# Fitting an antibody to a charged sheet on a Hymenobacter protein

A surface that mixes arginines with hydrophobic side chains poses an awkward chemical problem. A binder gains by covering the greasy parts, but any charged or polar group it shields from water needs a new partner. The site here was such a surface, formed by strands and loops of a T9SS type A sorting domain-containing protein from Hymenobacter.

Target sequence: MALDSVSVYPNPAHIRATVAVPAVVGTTRATITLFDAQGTVVFEQPVSLLAGGSTAEVPLLGRAPGLYRVQVVAGGQRVARTLRVE

Starting antibody Fv: VH: QVQLVQSGGGVVQPRRSLRLSCAASGFTFSKTRMHWVRQAPGKGLEWVAVIGVGEGNKYYADSVKGRFTVSRDNSKNTLYLQMNSLRAEDTSVYYCARVNTDSKDPSDYIDTLDTWGQGTLVTVSS VL: QPVLTQPPSASGSPGQRVTISCSGSSSDVDIDFVNWYQQLPGTAPKLLIYSNDKRLSGVPDRFSGSKSGTSASLAISGLQSEDEAVYYCAALDENIPFGVVFGGGTKLTVL

Here is the predicted structure of the unmutated complex.
């Protein structure tokens, strides 16, 4: 699955995290969603996917410390990654 | 005391429907993520579904997606699983479970199923 | 389907120590946060260990959890006959937000 190589760094993070999204054949858009531990969407951003992949920033400053889930959806594929916020 | 009491199981024919209920008490149900987990006879645990507190917070295992719907009624402190187009392989004991909300460590809220219902047997058989 | 792998069985004598392993692919599961459940015959699962090594209140301290790399372990020391049960590890799915993946279970026999 192309999205298997999605990475989120740094992890743990404090003020922001970077989500690296690989190229997905036939797809020019992705959506990045940040969930808190309760399952509430606290940030969501569309990202344009380039032929070489794309990166996006997730702002974290002011968010409560703890575990969050980062979801990336592109081209009918979905992955989720755990992000520790400090 | 935190408690989950289940009802609604039984024997049904294939392609029919059944709704399971899970009545909650002793905690703030409306702020708690809830799960369904099933166990086929003689087999291990299989995660089925989760419902959170916010909009768009329902997710399903691939084996039930499109056929099962999780829902909740916060005014009745009750979790539901609507099971449609039932198949023989859906035969299982179905458990409801809550995510632990009493932890002092924020990382403990994300997938910690600290309280389970007693289980409800669903048998799909012709 | 995401997989957490456990040995199908384990055994020990009263008073001994037994360990149960749990491993998974990092592309399938978040092995950094493993929970352990006990299922006594005919009963619902019961949480023992969460976040790799934290005991739920009321769980005897002879149950302990640990993690090394992509592998987690449950250890039971001072083994007692009532510990005879099936033990499951669990972790978050890396493809479904808040989806949970269970191991296949380890049947522990006390000899």
């Amino acid at each position: 699955m192309a999205l298997d190589s999605v990475s989120v760094y740094p992890n743990p993070a404090h003020i922001r995290a970077t989500v690296a999204v690989p190229a997905v054949v036939g797809t020019t858009r992705a959506t990045i969603t940040l969930f808190d531990a309760q399952g509430t969407v606290v940030f969501e951003q569309p990202v344009s996917l380039l032929a070489g992949g794309s990166t996006a920033e997730v702002p974290l400053l002011g968010r409560a410390p703890g575990l969050y889930r980062v979801q990336v959806v592109a081209g009918g594929q979905r992955v989720a990654r755990t992000l520790r916020v400090e | 005391q935190v408690q989950l009491v289940q009802s609604g199981g039984g024997v049904v024919q294939p392609r029919r429907s059944l709704r399971l209920s899970c009545a909650a008490s002793g905690f703030t149900f409306s702020k708690t993520r809830m799960h369904w987990v099933r166990q086929a006879p003689g087999k291990g645990l299989e995660w089925v579904a989760v419902i959170g507190v916010g909009e768009g917070n329902k997710y399903y295992a691939d084996s039930v997606k499109g056929r099962f719907t999780v829902s909740r009624d916060n005014s009745k402190n009750t979790l539901y699983l609507q099971m449609n187009s039932l198949r023989a392989e859906d035969t299982s004991v179905y458990y409801c479970a809550r995510v632990n909300t009493d932890s002092k460590d924020p990382s403990d809220y994300i997938d910690t199923l600290d309280t389970w219902g007693q289980g409800t047997l669903v048998t799909v058989s012709s | 389907q995401p997989v957490l792998t456990q040995p199908p069985s384990a055994s020990g004598s009263p008073g001994q120590r037994v360990t149960i392993s749990c491993s998974g692919s990092s592309s399938d599961v978040d092995i950094d946060f493993v929970n352990w459940y006990q299922q006594l015959p005919g009963t619902a699962p019961k949480l023992l260990i969460y976040s790799n090594d934290k005991r739920l209140s009321g769980v005897p301290d002879r149950f302990s959890g640990s993690k090394s790399g992509t592998s987690a372990s449950l250890a039971i020391s001072g083994l007692q006959s009532e510990d005879e049960a099936v033990y499951y590890c669990a972790a978050l799915d890396e493809n479904i937000p808040f989806g949970v993946v269970f191991g296949g279970g380890t049947k522990l026999t006390v000899l």

All structures and binding effects described here were predicted by computer, and none was measured. A script made each candidate by mutating the best design so far, called the reference. Antibody residues are marked heavy or light and numbered sequentially along each chain.

## Heavy arginine 33 to alanine

Heavy Arg33, in CDR-H1, formed a hydrogen bond to the backbone of target Ala37. With alanine there, the binder was expected to bind much less tightly. No reliable placement on the target emerged. Alanine's methyl group cannot donate that bond, so the mutation probably removed an anchor.

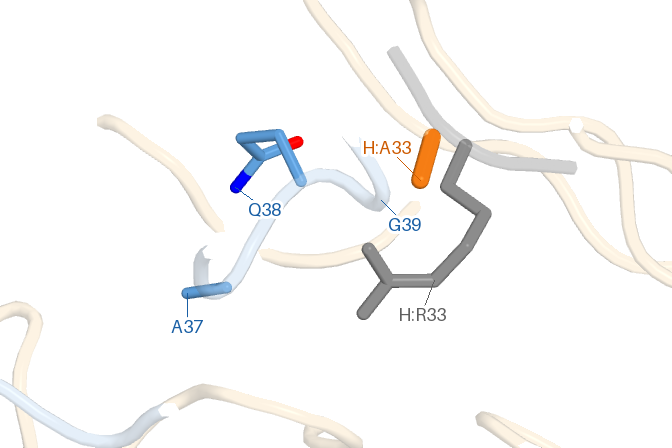
Heavy arginine 33 to alanine, with the old side chain in gray, the new one in orange, and target Ala37, Gln38 and Gly39 in blue. The close-ups each come from a single predicted structure, whose polar contacts are dashed; the text goes by what most predictions agree on, which may be fewer bonds.

## Heavy lysine 31 to glutamine

Heavy Lys31, in the same loop, only grazed target Gln38. Predicted binding was preserved with glutamine, and the reference stayed. The new side chain was just as peripheral, suggesting that the charge here mattered little.

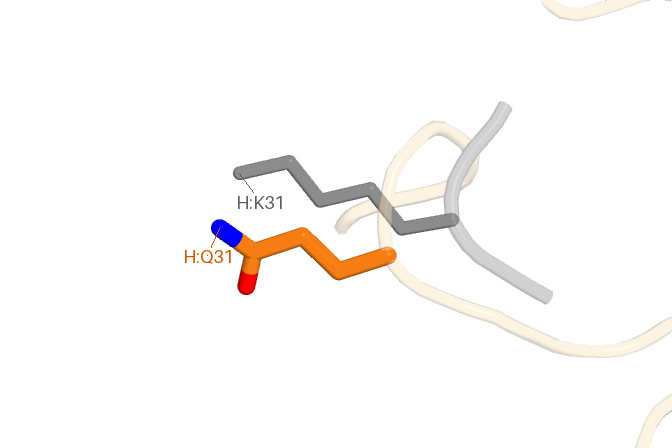
Heavy lysine 31 to glutamine, with no target residue near enough to be drawn.

## Light phenylalanine 98 to tyrosine

Light Phe98, in CDR-L3, rested against target Phe35, Gly39 and Arg69. After the mutation to tyrosine, the modelled interface was plausibly far less stable. The candidate had no well-defined binding position. Tyrosine adds only a hydroxyl, so this spot seemed to lack either the room or a partner for a polar group.

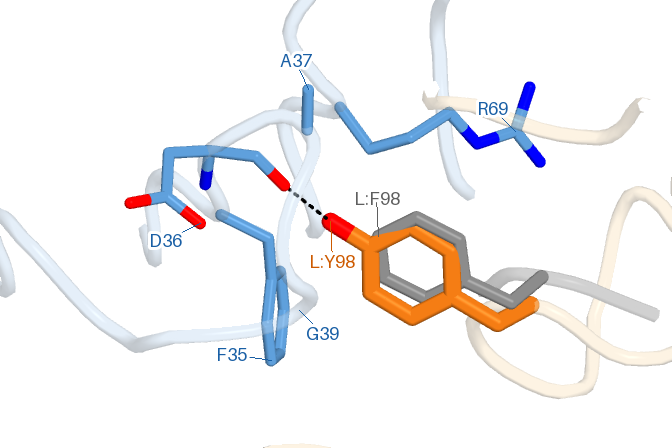
Light phenylalanine 98 to tyrosine, beside target Phe35, Gly39 and Arg69.

## Light aspartate 30 to threonine and light leucine 92 to valine

Light Asp30, in CDR-L1, hydrogen-bonded to target Thr82, while light Leu92, in CDR-L3, lay against target Arg69. Computationally, the candidate with threonine and valine bound comparably to the reference, and neither mutation was kept. Valine still reached target Arg69, but threonine made no lasting contact. The aspartate's bond therefore looked dispensable, although the two effects could have offset each other.

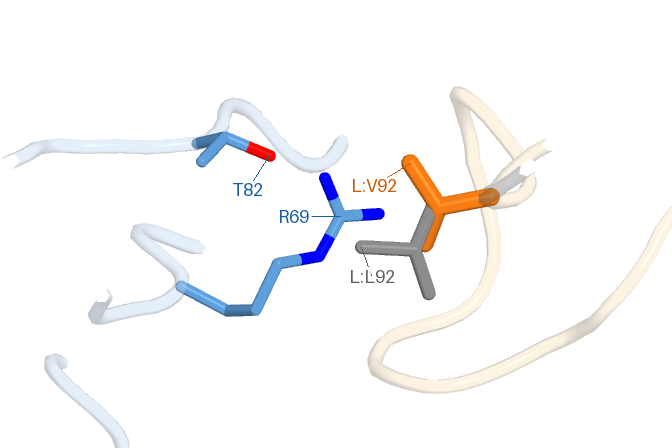
Light leucine 92 to valine, with target Arg69 and Thr82.

## Light phenylalanine 98 to asparagine

This candidate put a small amide in place of the light Phe98 ring that met target Phe35, Gly39 and Arg69. The prediction was a large loss in affinity, with no dependable structure for the complex. Since both a larger and a smaller polar replacement had fared badly, the position probably called for a closely fitting nonpolar side chain.

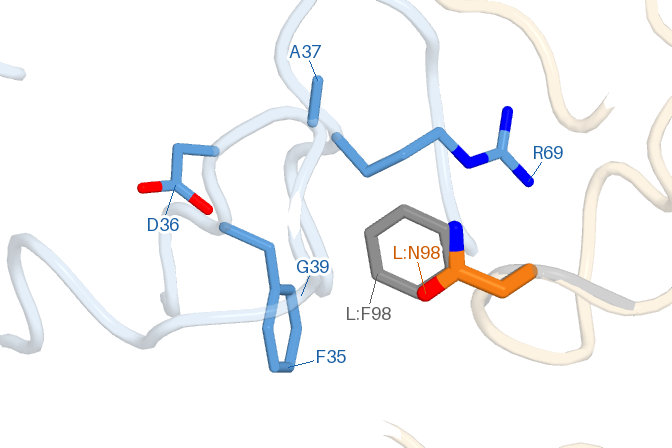
Light phenylalanine 98 to asparagine, overlaid on the reference pose near target Phe35, Gly39 and Arg69.

## Heavy tyrosine 109 to serine and light glutamate 94 to glutamine

Heavy Tyr109, in CDR-H3, leaned on target Ala37. Light Glu94, in CDR-L3, made a salt bridge with target Arg81 and backbone hydrogen bonds to target Ala80 and Arg81. With serine and glutamine, the binder was expected to bind more tightly, and this candidate became the reference.

Heavy Ser109 only brushed target Leu67. Light Gln94 gave up the salt bridge, kept the backbone pairing with target Ala80 and gained a hydrogen bond to target Arg69. A well-placed neutral bond may have been worth more than the charge pair, but neither mutation was tried alone, so the credit could not be divided.

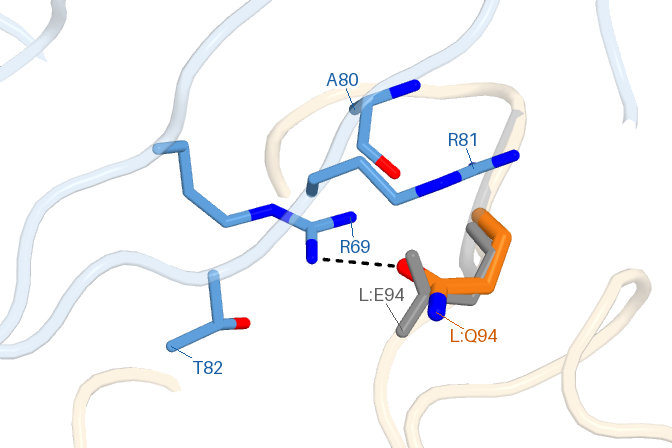
Light glutamate 94 to glutamine, with target Arg69, Ala80, Arg81 and Thr82.

## Light asparagine 95 to proline

Light Asn95 used its backbone to hydrogen-bond with target Arg78. Predicted binding was severely impaired by proline, which made only glancing contact with target Arg78, Val79 and Ala80. The bond disappeared, but the likelier cost was proline's ring, which restricts backbone angles and may have distorted CDR-L3.

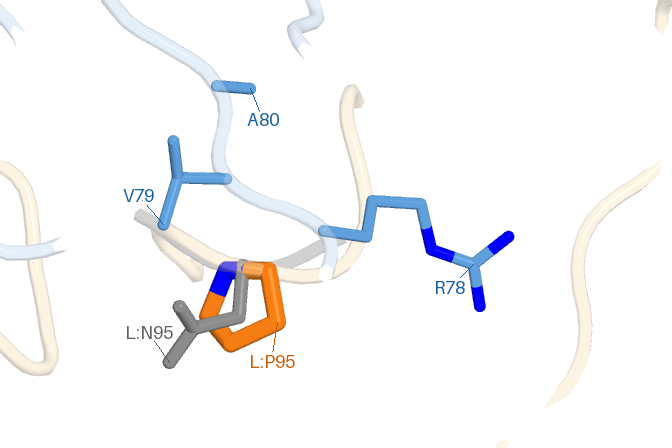
Light asparagine 95 to proline, beside target Arg78, Val79 and Ala80.

## Heavy serine 107 to valine and light phenylalanine 98 to tyrosine

Heavy Ser107, in CDR-H3, sat against target Gly66, and light Phe98 still met target Phe35, Gly39 and Arg69. With valine and tyrosine, the computed interface was plausibly much less stable, and the binder's placement was uncertain. The tyrosine had been damaging alone and could account for this result, leaving valine's effect unknown.

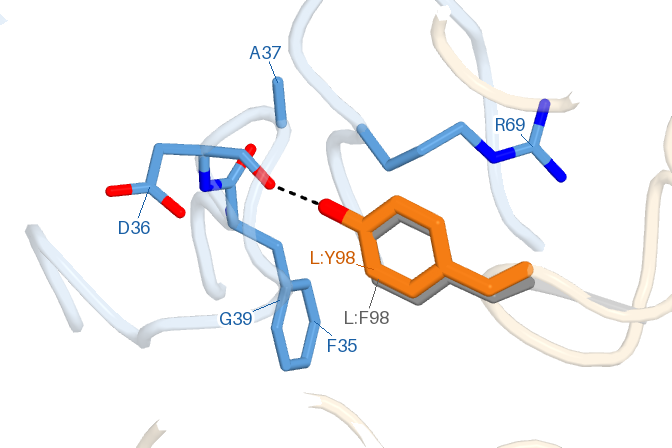
Light phenylalanine 98 to tyrosine, with target Phe35, Asp36, Ala37, Gly39 and Arg69.

## Heavy serine 107 to glutamine and light proline 97 to glutamate

Heavy Ser107 touched target Gly66. Light Pro97 nestled against target Phe35, Gln71 and Arg78, its backbone bonded to target Arg69. Computationally, the candidate with glutamine and glutamate bound far less favorably than the reference.

Light Glu97 kept most of those contacts, adding a hydrogen bond to target Gln71 and a salt bridge with target Arg78. However, heavy Gln107 found no steady partner, and light Gln94 lost its bond to target Arg69. Losing proline's rigidity may have outweighed the new polar contacts, though either mutation could have been responsible.

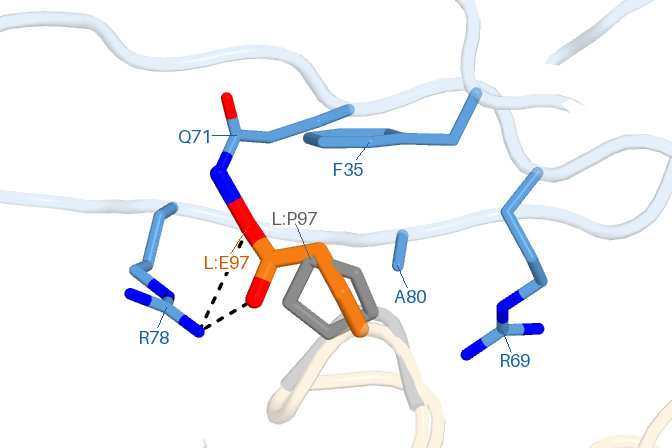
Light proline 97 to glutamate, among target Phe35, Arg69, Gln71 and Arg78.

## Light asparagine 95 to glycine

Glycine removed the side chain of light Asn95, whose backbone bonded to target Arg78. The prediction was essentially no change in affinity, so the reference stood. Glycine lost the bond and merely skimmed target Arg78, Val79 and Ala80. Meanwhile, heavy Asp108 gained a salt bridge with target Arg84, and the light Ile96 backbone bonded to target Arg69. Either these compensated or the original bond contributed little.

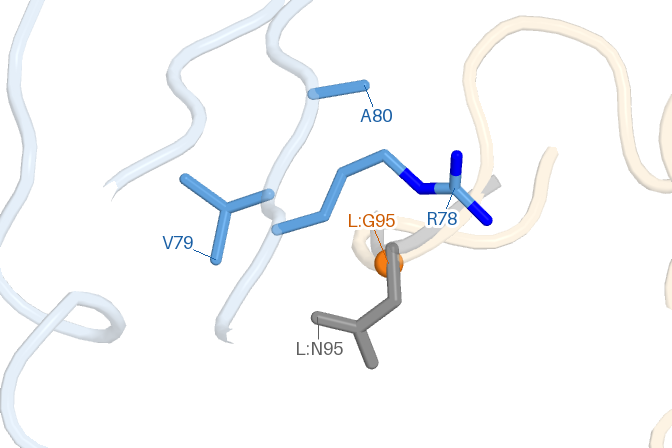
Light asparagine 95 to glycine, beside target Arg78, Val79 and Ala80.

## Heavy isoleucine 110 to tryptophan

Heavy Ile110, in CDR-H3, fitted against target Ala37, Leu67 and Arg69. With tryptophan, the binder was expected to bind far less tightly. The new ring touched target Ala37, Tyr68 and Arg69 but no longer Leu67. Both side chains are hydrophobic, so shape was the likely problem, with a broad, flat ring replacing a compact branch.

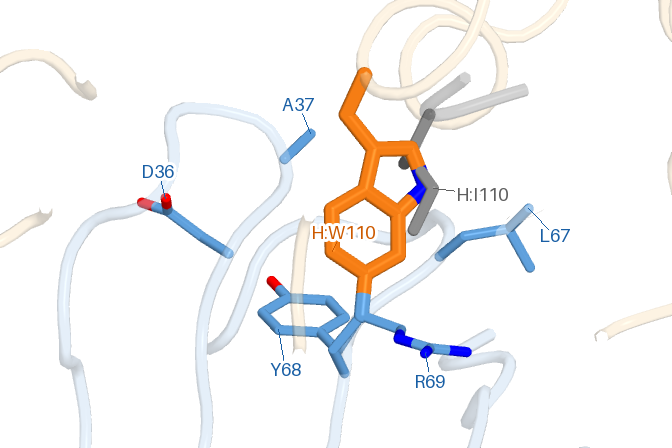
Heavy isoleucine 110 to tryptophan, with target Ala37, Leu67, Tyr68 and Arg69.

## Light phenylalanine 33 to tyrosine

Light Phe33, in CDR-L1, lay on target Leu67. Predicted binding improved with tyrosine, and the mutation joined the reference.

The ring kept target Leu67 and also met target Thr82, while a hydrogen bond formed to target Arg84. Heavy Asp108 gained a salt bridge to that arginine, and heavy Val53 lost a backbone bond with target Gln38. The added hydroxyl probably helped because a polar partner was within reach, whereas the same substitution at light position 98 had been costly.

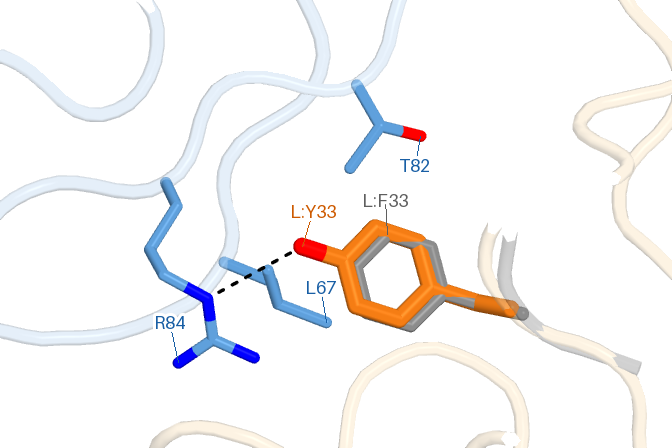
Light phenylalanine 33 to tyrosine, with target Leu67, Thr82 and Arg84.

## Light asparagine 95 to glycine, alongside light Tyr33

In the updated reference, light Asn95 still made its backbone bond to target Arg78. With glycine, the modelled interface was plausibly as stable as before, and asparagine was retained. This time the bond survived, and the light Ile96 backbone again reached target Arg69. The asparagine side chain appeared unnecessary.

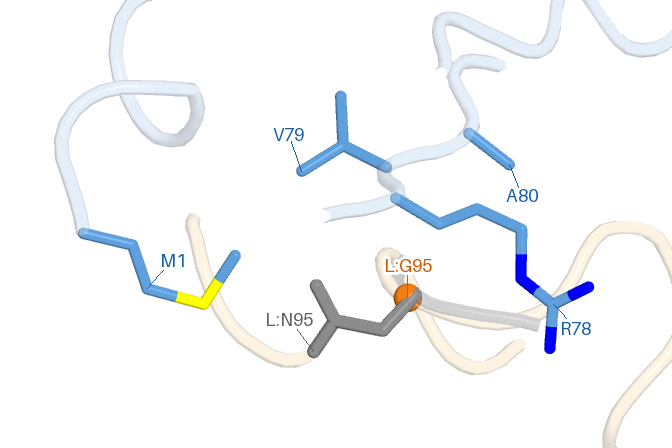
Light asparagine 95 to glycine, with target Met1, Arg78, Val79 and Ala80.

## Light asparagine 95 to phenylalanine

Next, a large ring replaced light Asn95 beside target Arg78. Computationally, this candidate bound about as well as the reference and was not adopted. Phenylalanine kept the backbone bond and settled against target Val79, while light Ser27 lost contact with target Asp4. Tolerance of both glycine and phenylalanine supported the idea that proline's problem had been backbone geometry.

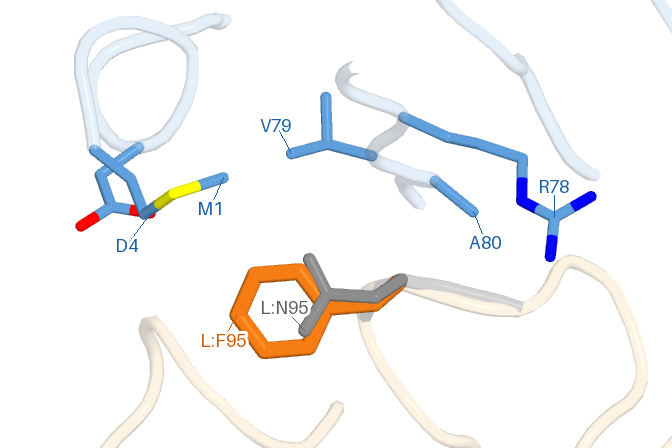
Light asparagine 95 to phenylalanine, near target Asp4, Arg78, Val79 and Ala80.

## Light leucine 92 to arginine and light isoleucine 96 to valine

Light Leu92 pressed against target Arg69, and light Ile96 made faint contact with target Arg69, Arg78 and Ala80. For arginine and valine together, the prediction was a large loss in affinity. No convincing bound arrangement was found. A positive charge next to target Arg69 was the natural suspect, although valine's part was not isolated.

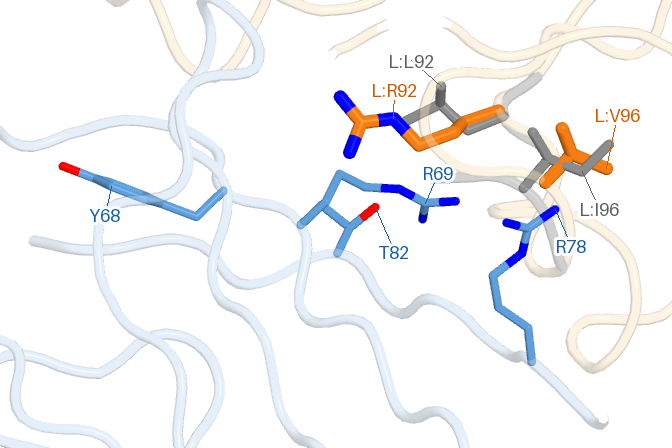
Light leucine 92 to arginine and light isoleucine 96 to valine, overlaid on the reference pose with target Tyr68, Arg69, Arg78 and Thr82.

## Light glutamine 94 to asparagine

Light Gln94 hydrogen-bonded to target Arg69 and, through its backbone, to target Ala80 and Arg81. With asparagine, the binder was expected to bind about as tightly, and glutamine stayed. The shorter residue kept the bonds to target Arg69 and Ala80, which apparently sufficed even though heavy Asp108 lost its salt bridge with target Arg84.

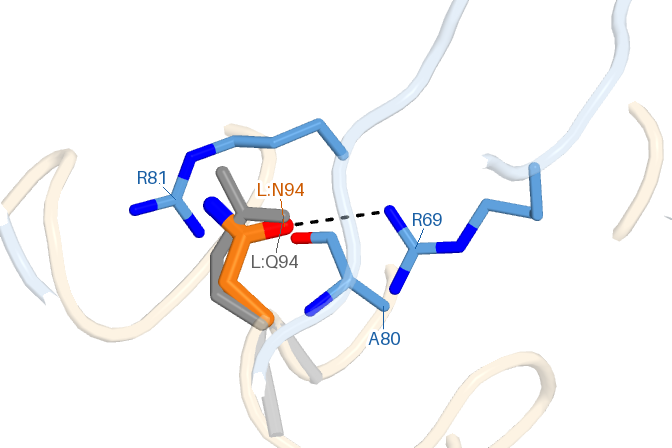
Light glutamine 94 to asparagine, with target Arg69, Ala80 and Arg81.

## Light isoleucine 96 to leucine

Light Ile96 sat at the fringe of target Arg69, Arg78 and Ala80. Predicted binding improved with its isomer leucine, and this candidate became the reference.

The light Leu96 backbone bonded to target Arg69, light Tyr33 settled against target Arg84, and heavy Lys65 no longer sat near the like charge of target Arg78. In exchange, light Asn95 lost its bond to target Arg78, and light Pro97 left target Gln71. Different branching may have reseated the loop, but the new backbone bond had appeared before without benefit, so the contacts did not fully explain the gain.

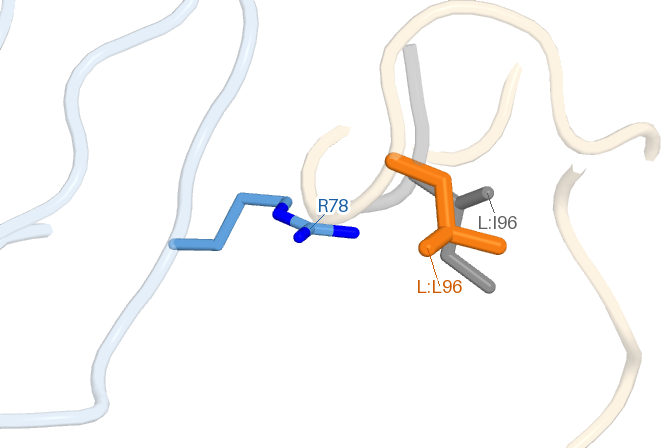
Light isoleucine 96 to leucine, beside target Arg78.

## Light glutamine 94 to leucine

Light Gln94 still bonded to target Arg69 and paired with the backbone of target Ala80. After the mutation to leucine, the modelled interface was plausibly far less stable. The backbone pairing remained, but leucine's side chain could not bond to the arginine. Contacts also shifted elsewhere: light Asp30 gained a salt bridge with target Arg69, while heavy Ile110 left target Ala37 and Tyr68. Given that asparagine had been tolerated, the missing amide was the likely cause.

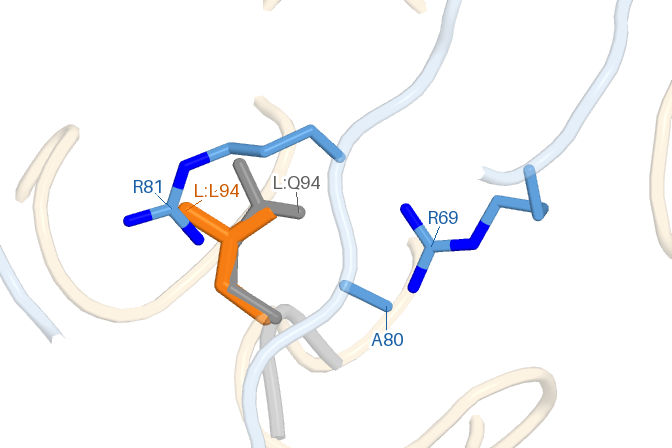
Light glutamine 94 to leucine, with target Arg69, Ala80 and Arg81.

## The resulting design

The best design combined heavy tyrosine 109 to serine, light phenylalanine 33 to tyrosine, light glutamate 94 to glutamine and light isoleucine 96 to leucine. It was predicted to bind far better than the starting antibody, with a confidently modelled interface.

Final sequence: VH: QVQLVQSGGGVVQPRRSLRLSCAASGFTFSKTRMHWVRQAPGKGLEWVAVIGVGEGNKYYADSVKGRFTVSRDNSKNTLYLQMNSLRAEDTSVYYCARVNTDSKDPSDSIDTLDTWGQGTLVTVSS VL: QPVLTQPPSASGSPGQRVTISCSGSSSDVDIDYVNWYQQLPGTAPKLLIYSNDKRLSGVPDRFSGSKSGTSASLAISGLQSEDEAVYYCAALDQNLPFGVVFGGGTKLTVL

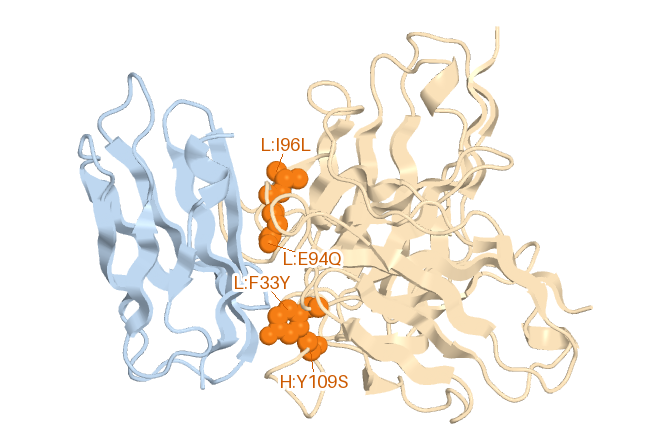
The final complex, with the target in pale blue, the binder in pale orange and the mutated side chains as orange spheres.

## What this target wanted

The predictions favored a binder that surrounded target Arg69 with nonpolar packing and neutral hydrogen-bond partners. That meant phenylalanine at light 98, compact aliphatic side chains at heavy 110 and light 92, an amide at light 94, and leucine at light 96, with light Pro97 retained against target Phe35. On the flanks, they favored heavy Arg33 reaching the backbone of target Ala37 and light Tyr33 bonding to target Arg84. Serine at heavy 109 was supported only as part of a pair.

Heavy 31 and light 95 offered some freedom. The predictions argued against proline at light 95, polar groups at light 98, leucine at light 94, a bulky ring at heavy 110 and truncation of heavy Arg33. Paired mutations also cast suspicion on a positive charge at light 92 and a negative one at light 97, even though the latter formed a salt bridge.